User: The target is the bacterial Co2+/Mg2+ efflux protein ApaG.

Target sequence: MSSSDSDKPSTVPDAMAIHVRPEYAAEHSDPAAWRYVFVYHITIENVGTETAQLFWRHWLIHDPVAGDQEVEGAGVVGQSPVLRPGDSHRYNSFCVLRGPTGHMEGFYHFRRQDGSVFRASIPRFHFNAPPEAVGMLFN

Starting minibinder: QKFKFVLPSDDSEESLKRRIKVAFKIVKEMIKQGVSKKEIRKLLNEFGVADPSVLYEEAKKAQ

Modelled complex:
């Protein structure tokens, strides 16, 4: 471990740029039954200089009604993409919450060609069911 | 177990909508087949479904 790691500022960019677009999935939700389905669309871009393979994901999920969950596993939706500098990987998935709000955050784990491993932070993103979706209970 | 998870060929909302419906259907079928809650949650996790416990409970209610 280099000595520079102990002094680096918390804002140092990761080698992977991760963008998330969350959305409420009204057609799969049933607020009267406390079922709120949210989808998320993720783009992972290698903005570094080395090829790396995504092999593990780690999610921290906050559901203010059902409580917190920690989920981890191999790859993303059955894939472990290899990203060369400038490559992107896109995928989507979904989360089922008991509440109309919540958030997710976590890490992807990558392996470089030399076998070394690093984590890329997934910045917290928020789920919000719109007000009219909550009002759909009386329909 | 012989359940096959559908991998998205694109990131369209229509593909995702089908995957959500299929996920609930597959969990209902696994429950009917006697697959344990633990095994079902493990498979949902491998499929990339966040918070698989809530999905399991919703699929179970539809029994």
């Amino acid at each position: 471990m280099s000595s520079s790691d102990s002094d680096k500022p918390s804002t140092v960019p990761d080698a992977m740029a991760i963008h998330v677009r969350p959305e409420y999935a009204a057609e799969h939700s049933d607020p009267a039954a406390w079922r709120y389905v949210f989808v998320y669309h993720i783009t992972i871009e290698n903005v570094g200089t080395e090829t790396a393979q995504l092999f593990w994901r780690h999610w921290l999920i906050h559901d203010p009604v059902a409580g917190d969950q920690e989920v981890e596993g191999a790859g993303v939706v059955g894939q472990s993409p290899v990203l060369r500098p400038g490559d992107s990987h896109r995928y989507n998935s979904f989360c089922v919450l008991r509440g109309p709000t919540g958030h997710m955050e976590g890490f992807y784990h990558f392996r470089r060609q030399d076998g070394s491993v690093f984590r890329a932070s997934i910045p917290r993103f928020h789920f919000n069911a719109p007000p009219e979706a909550v009002g759909m209970l009386f329909n | 177990q012989k359940f096959k998870f559908v991998l998205p060929s694109d990131d369209s909302e229509e593909s995702l909508k089908r995957r959500i419906k299929v996920a609930f259907k597959i969990v209902k079928e696994m429950i009917k087949q006697g697959v344990s809650k633990k095994e079902i949650r493990k498979l949902l996790n491998e499929f990339g479904v966040a918070d698989p416990s809530v999905l399991y409970e919703e699929a179970k209610k539809a029994q």

Expert: All structures and binding effects here are predictions rather than measurements, and may be mistaken.

User: With the starting design as the reference, what does I20W do in the binder's first helix?

Expert: I20 rests against the target's H28, V37 and F94. Tryptophan brings a large predicted loss, and the variant has no reliable bound pose. Its rings are probably too bulky for this site.

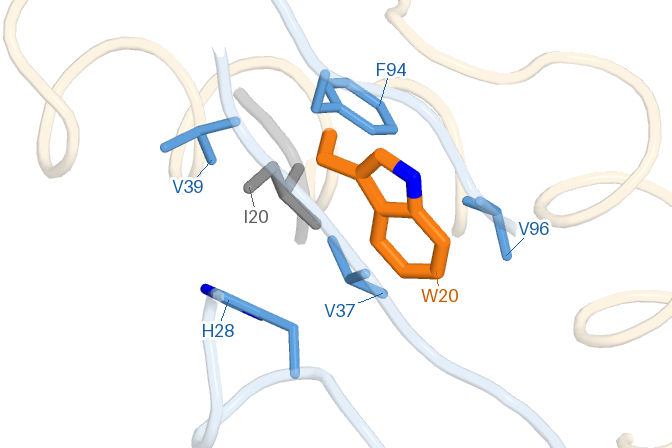
I20W near target H28, V37 and F94, with the variant overlaid on the reference pose (old side chain gray, new orange, target residues blue). The close-ups each come from a single predicted structure, whose polar contacts are dashed; the discussion ignores those that don't recur across predictions.

User: What about L16D, one turn earlier?

Expert: L16 lies against target V39, N92 and S93. This variant underperforms badly in silico and cannot be placed with confidence. Aspartate likely gives up nonpolar contact while forcing a charge away from water.

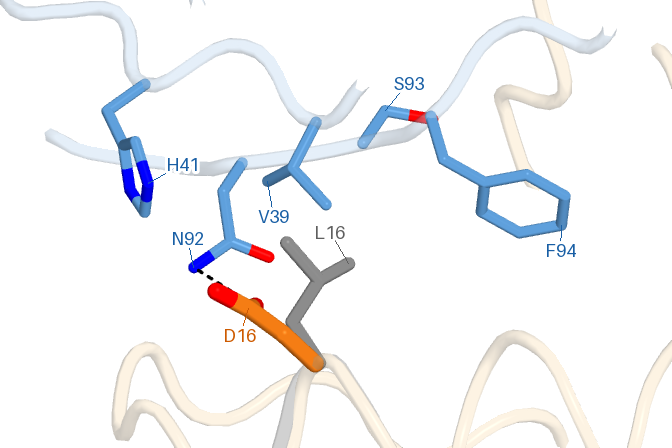
L16D with target V39, N92 and S93.

User: Binder E13, in the same helix, sits near the target's like-charged E23. Does E13K matter?

Expert: The prediction is essentially unchanged. Lysine finds no lasting partner, so reversing the charge seems to buy nothing. E13 stays.

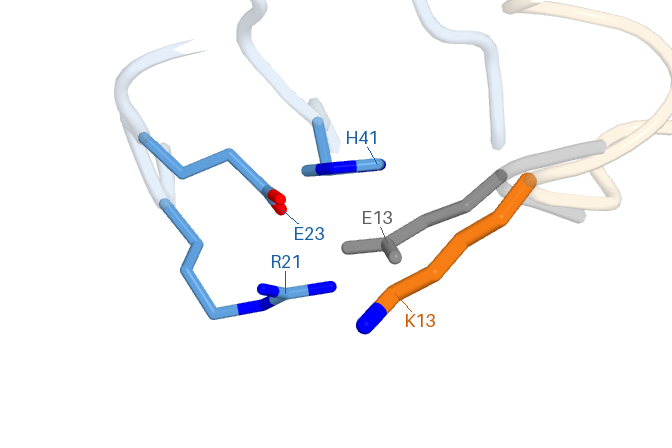
E13K with target R21, E23 and H41.

User: In the binder's second helix, E46 only grazes target G78. How does E46W fare?

Expert: It ties with the reference in silico and is not kept. Tryptophan merely brushes target V77 and G78, apparently too peripheral to bury its rings.

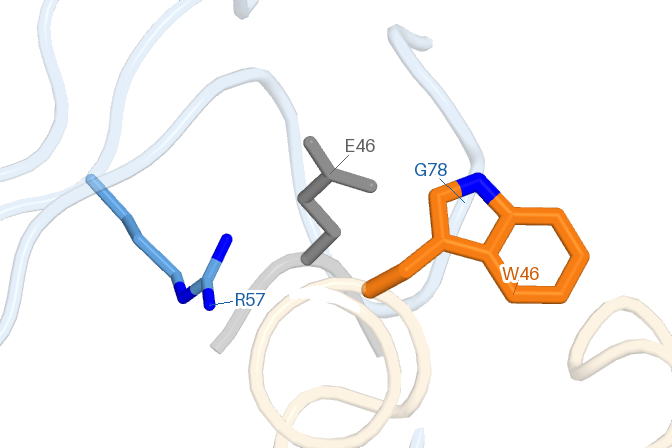
E46W with target R57 and G78.

User: What happens with D51N, in the loop before the binder's third helix?

Expert: D51 lies close to another negative charge, target D63. The substitution gives a large predicted gain and becomes the reference. N51 hydrogen-bonds to the backbone of target V96, and binder V54 now also touches target L97. The neutral amide probably relieves repulsion while supplying a hydrogen-bond donor that aspartate lacks.

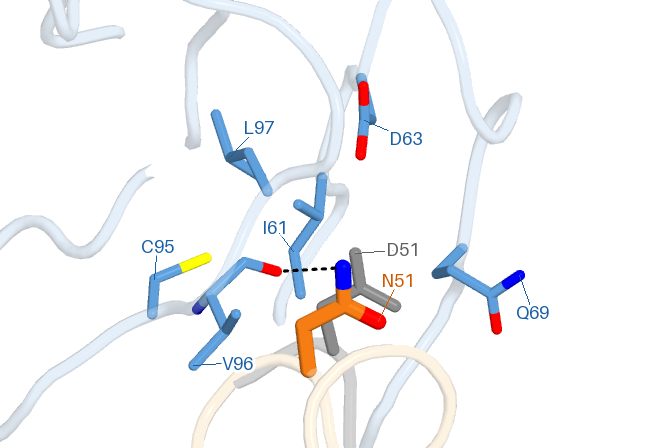
D51N with target D63, C95, V96 and L97.

User: And N45E, in the second helix?

Expert: N45 hydrogen-bonds to target R57 through both its backbone and side chain, and to the backbone of target E72. The result is a large predicted loss. Glutamate keeps the backbone bond to R57 and touches target V71, but the side-chain bonds disappear. It cannot donate to a backbone carbonyl, which may explain the cost.

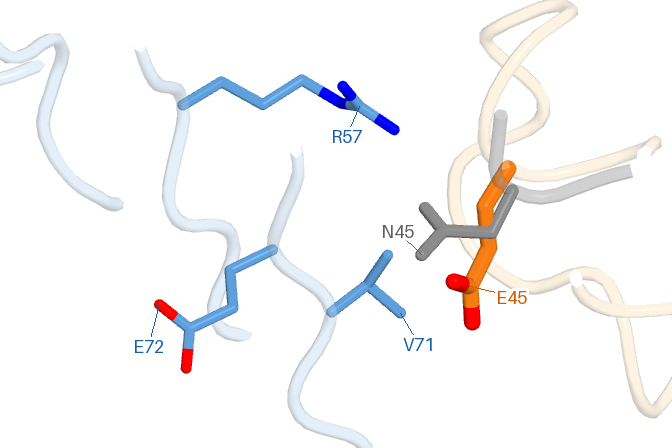
N45E with target R57, V71 and E72.

User: V54, in the binder's third helix, contacts target V96, L97 and R98. What does V54M do?

Expert: It outperforms the reference in silico and replaces it, carrying N51 along. Methionine touches V96 and R98 but not L97. Binder P52 gains contact with target V71, while binder E58 stops packing against R98. A flexible chain may fit this surface better, though the contacts give no clear explanation.

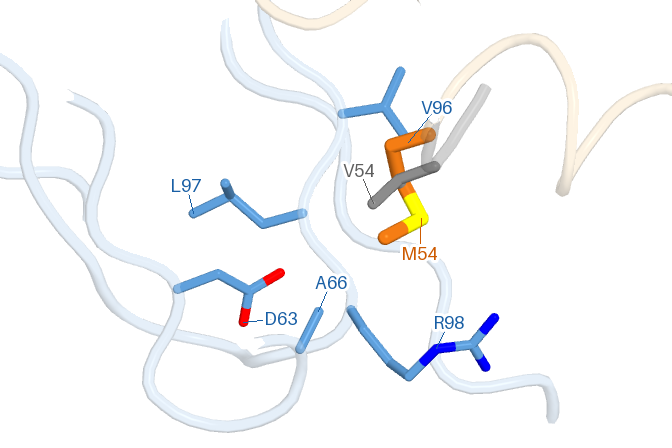
V54M with target V96, L97 and R98.

User: How does N45E behave on this reference, where N45 still bonds to target R57 and E72?

Expert: It is again a predicted loss, though a less severe one. Glutamate only skims target R57, V77 and G78. Binder P8 and P52 lose their contacts with target V77 and V71, while binder F24, G48 and N51 make new ones. A nearby arginine apparently does not make an acid a good replacement for this amide.

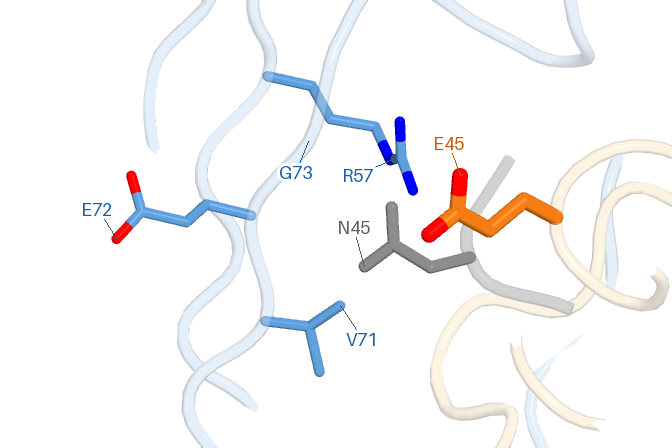
N45E with target R57, V71, E72 and G73.

User: Binder S53, in the third helix, makes only glancing contact with target Q69. What about S53L?

Expert: The predictions show no real difference, so serine stays. Leucine hardly reaches Q69 either, suggesting there is little to bury here. Elsewhere, a salt bridge that binder E13 makes to target R21 in the current reference is lost.

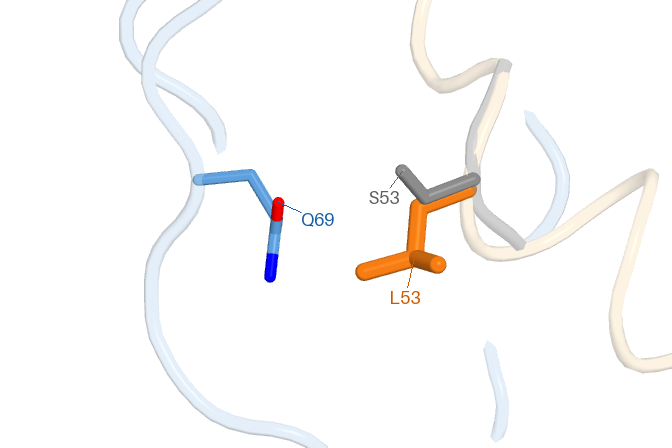
S53L with target Q69.

User: What does D11L do, in the loop before the first helix?

Expert: D11 forms a salt bridge with target R90, and its backbone hydrogen-bonds to target N92. The variant underperforms in silico. Leucine leans on R90 but makes neither bond, and binder P8 leaves target V77, although binder N51 gains contact with target C95. Nonpolar contact seems a poor trade for the charge pair.

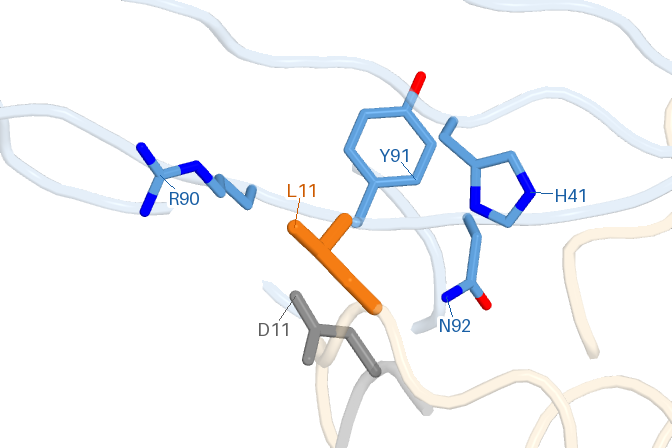
D11L with target R90 and N92.

User: Returning to binder I20, which touches target H28, V37 and F94, how does I20E fare?

Expert: The predicted loss is large, with no trustworthy pose. A carboxylate is probably costly to bury against valine and phenylalanine. Together with the tryptophan result, this suggests the site needs both nonpolar character and moderate size.

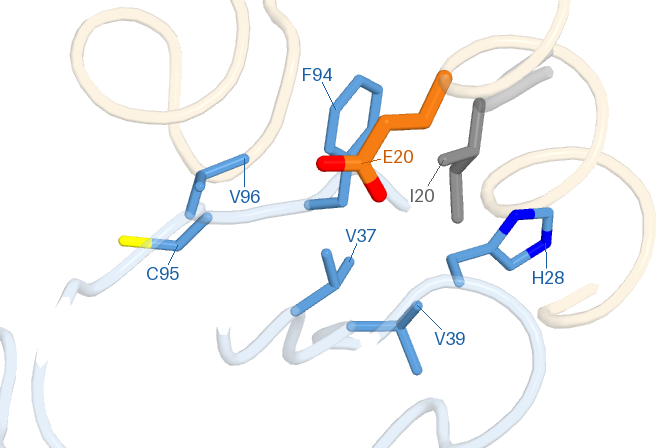
I20E near target H28, V37 and F94, with the variant overlaid on the reference pose.

User: And L16K, where the binder's leucine meets target V39, N92 and S93?

Expert: In silico, it underperforms by a wide margin. Lysine only brushes target E23, H41 and N92. Binder A23 picks up target F94, but binder P8, D11 and E13 all lose interactions. Both charges fare badly here, pointing to a need for leucine's nonpolar packing.

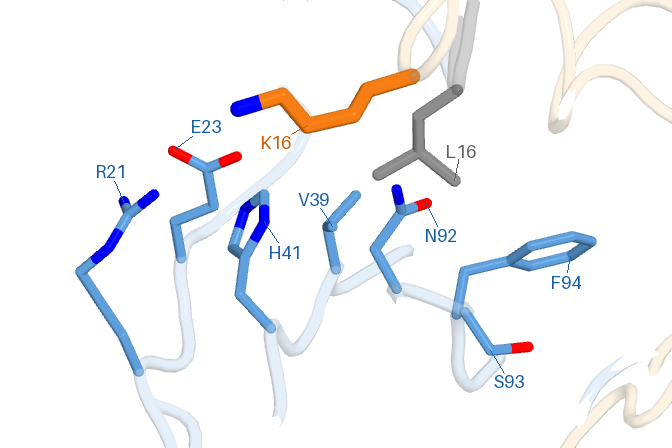
L16K with target E23, V39, H41 and N92.

User: R19, also in the binder's first helix, hydrogen-bonds to the backbone and side chain of target N92. What about R19H?

Expert: A large predicted loss follows. Histidine holds no steady contact, and binder P8 and E13 lose target V77 and R21, though binder A23 gains target F94. The ring likely lacks the reach and multiple donors that let arginine grip N92.

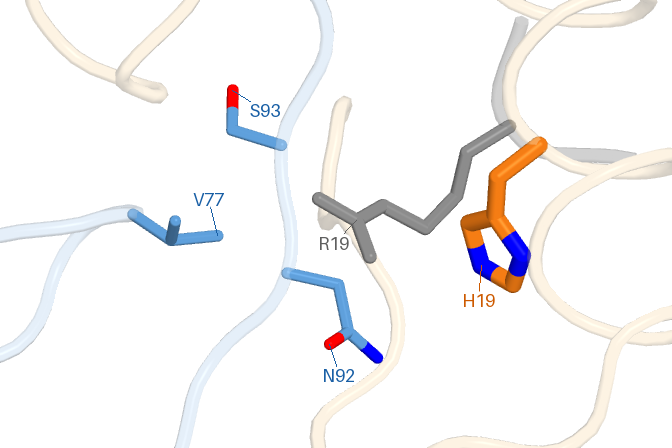
R19H with target V77, N92 and S93.

User: What does shortening binder E13 with E13D do?

Expert: In this reference, E13 pairs with target R21 and hydrogen-bonds to target H41, while still lying near E23. The variant comes out level in silico and is not adopted. Aspartate just grazes H41, and binder K17 loses its salt bridge to target E27. These probably exposed charge pairs seem to contribute little.

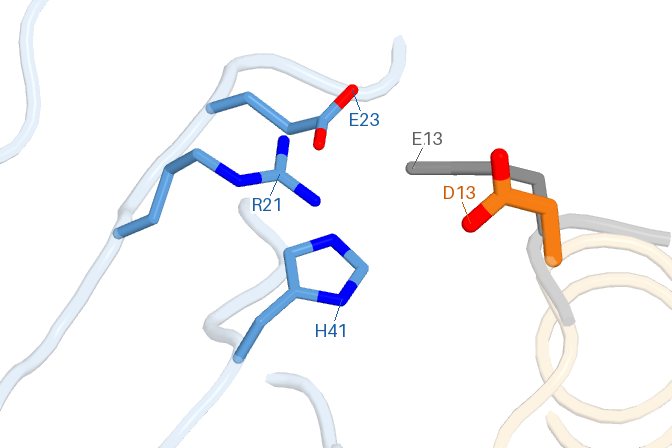
E13D with target R21, E23 and H41.

User: In the third helix, binder L55 lies against target F94 and V96. How does L55K fare?

Expert: It underperforms heavily in silico. The pose shifts, and lysine hydrogen-bonds to the backbone of target D68 instead. Binder A50 loses its backbone bond to F94 and its contact with target Y40, and new contacts from binder K21, F24 and A50 do not compensate. The hydrophobic patch probably cannot accommodate a charge.

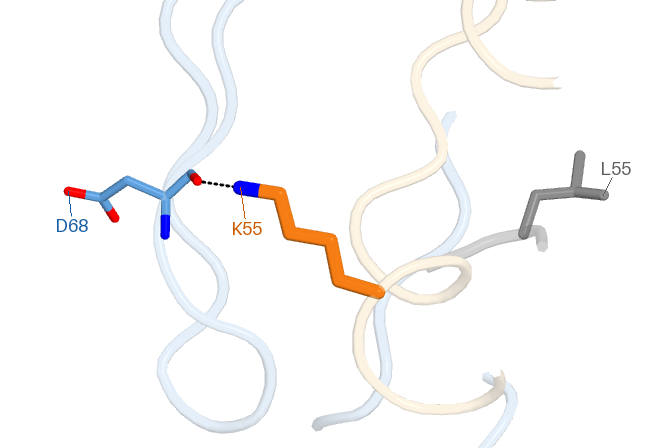
L55K with target D68, with the reference binder overlaid on the new pose.

User: Binder M54 touches target V96 and R98. What happens with M54F?

Expert: Phenylalanine produces a large predicted loss. It touches V96, L97 and R98, just as valine did, so the contacts do not explain the drop. A broad, rigid ring may fit poorly where methionine can bend.

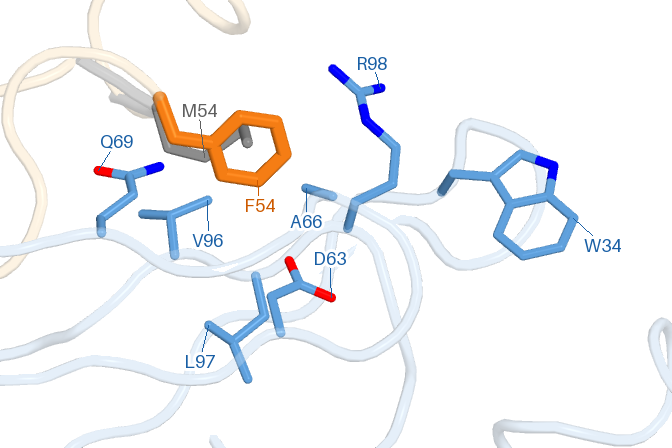
M54F with target V96, L97 and R98.

User: In the first helix, binder K17 lies against target E27 and forms a salt bridge with it. What does K17H do?

Expert: The predicted effect is neutral, and lysine stays. Histidine touches and hydrogen-bonds to both target E27 and H28, which plausibly offsets the missing salt bridge.

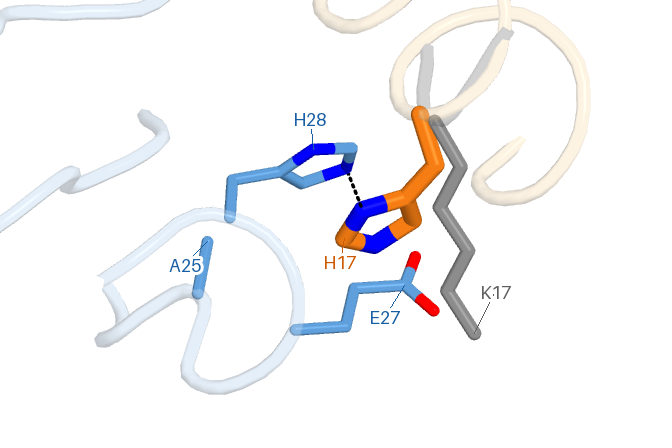
K17H with target E27 and H28.

User: Which design is best overall?

Expert: The one carrying D51N and V54M. It far outperforms the start in silico, and its interface is modelled with confidence.

Final sequence: QKFKFVLPSDDSEESLKRRIKVAFKIVKEMIKQGVSKKEIRKLLNEFGVANPSMLYEEAKKAQ

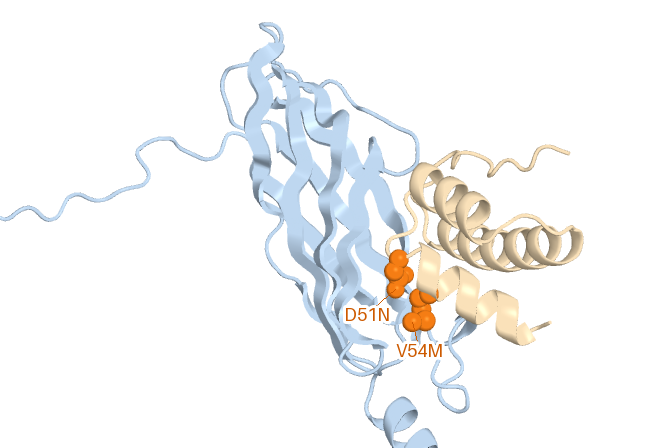
The final complex, with the target pale blue, the binder pale orange and the side chains that differ from the start as orange spheres.

User: What does this target want from a binder?

Expert: The predictions favor medium-sized hydrophobic side chains over the target's V37, V39, F94 and V96, supplied by binder L16, I20 and L55. Charges at these positions bring large predicted losses, as does tryptophan at 20. At binder position 54, beside target V96 and R98, flexible methionine is preferred to valine, and phenylalanine is best avoided.

Around that core, the predictions favor well-placed hydrogen-bond donors: binder R19 reaching target N92, binder N45 bridging target R57 and E72, and binder N51 meeting the backbone of target V96. Acids are disfavored at 45 and at 51, which lies near target D63, whereas binder D11 suits target R90. Binder A50 also pairs with the backbone of target F94, though it is never substituted. Binder positions 13, 17, 46 and 53 tolerate the substitutions tried, with no predicted gain.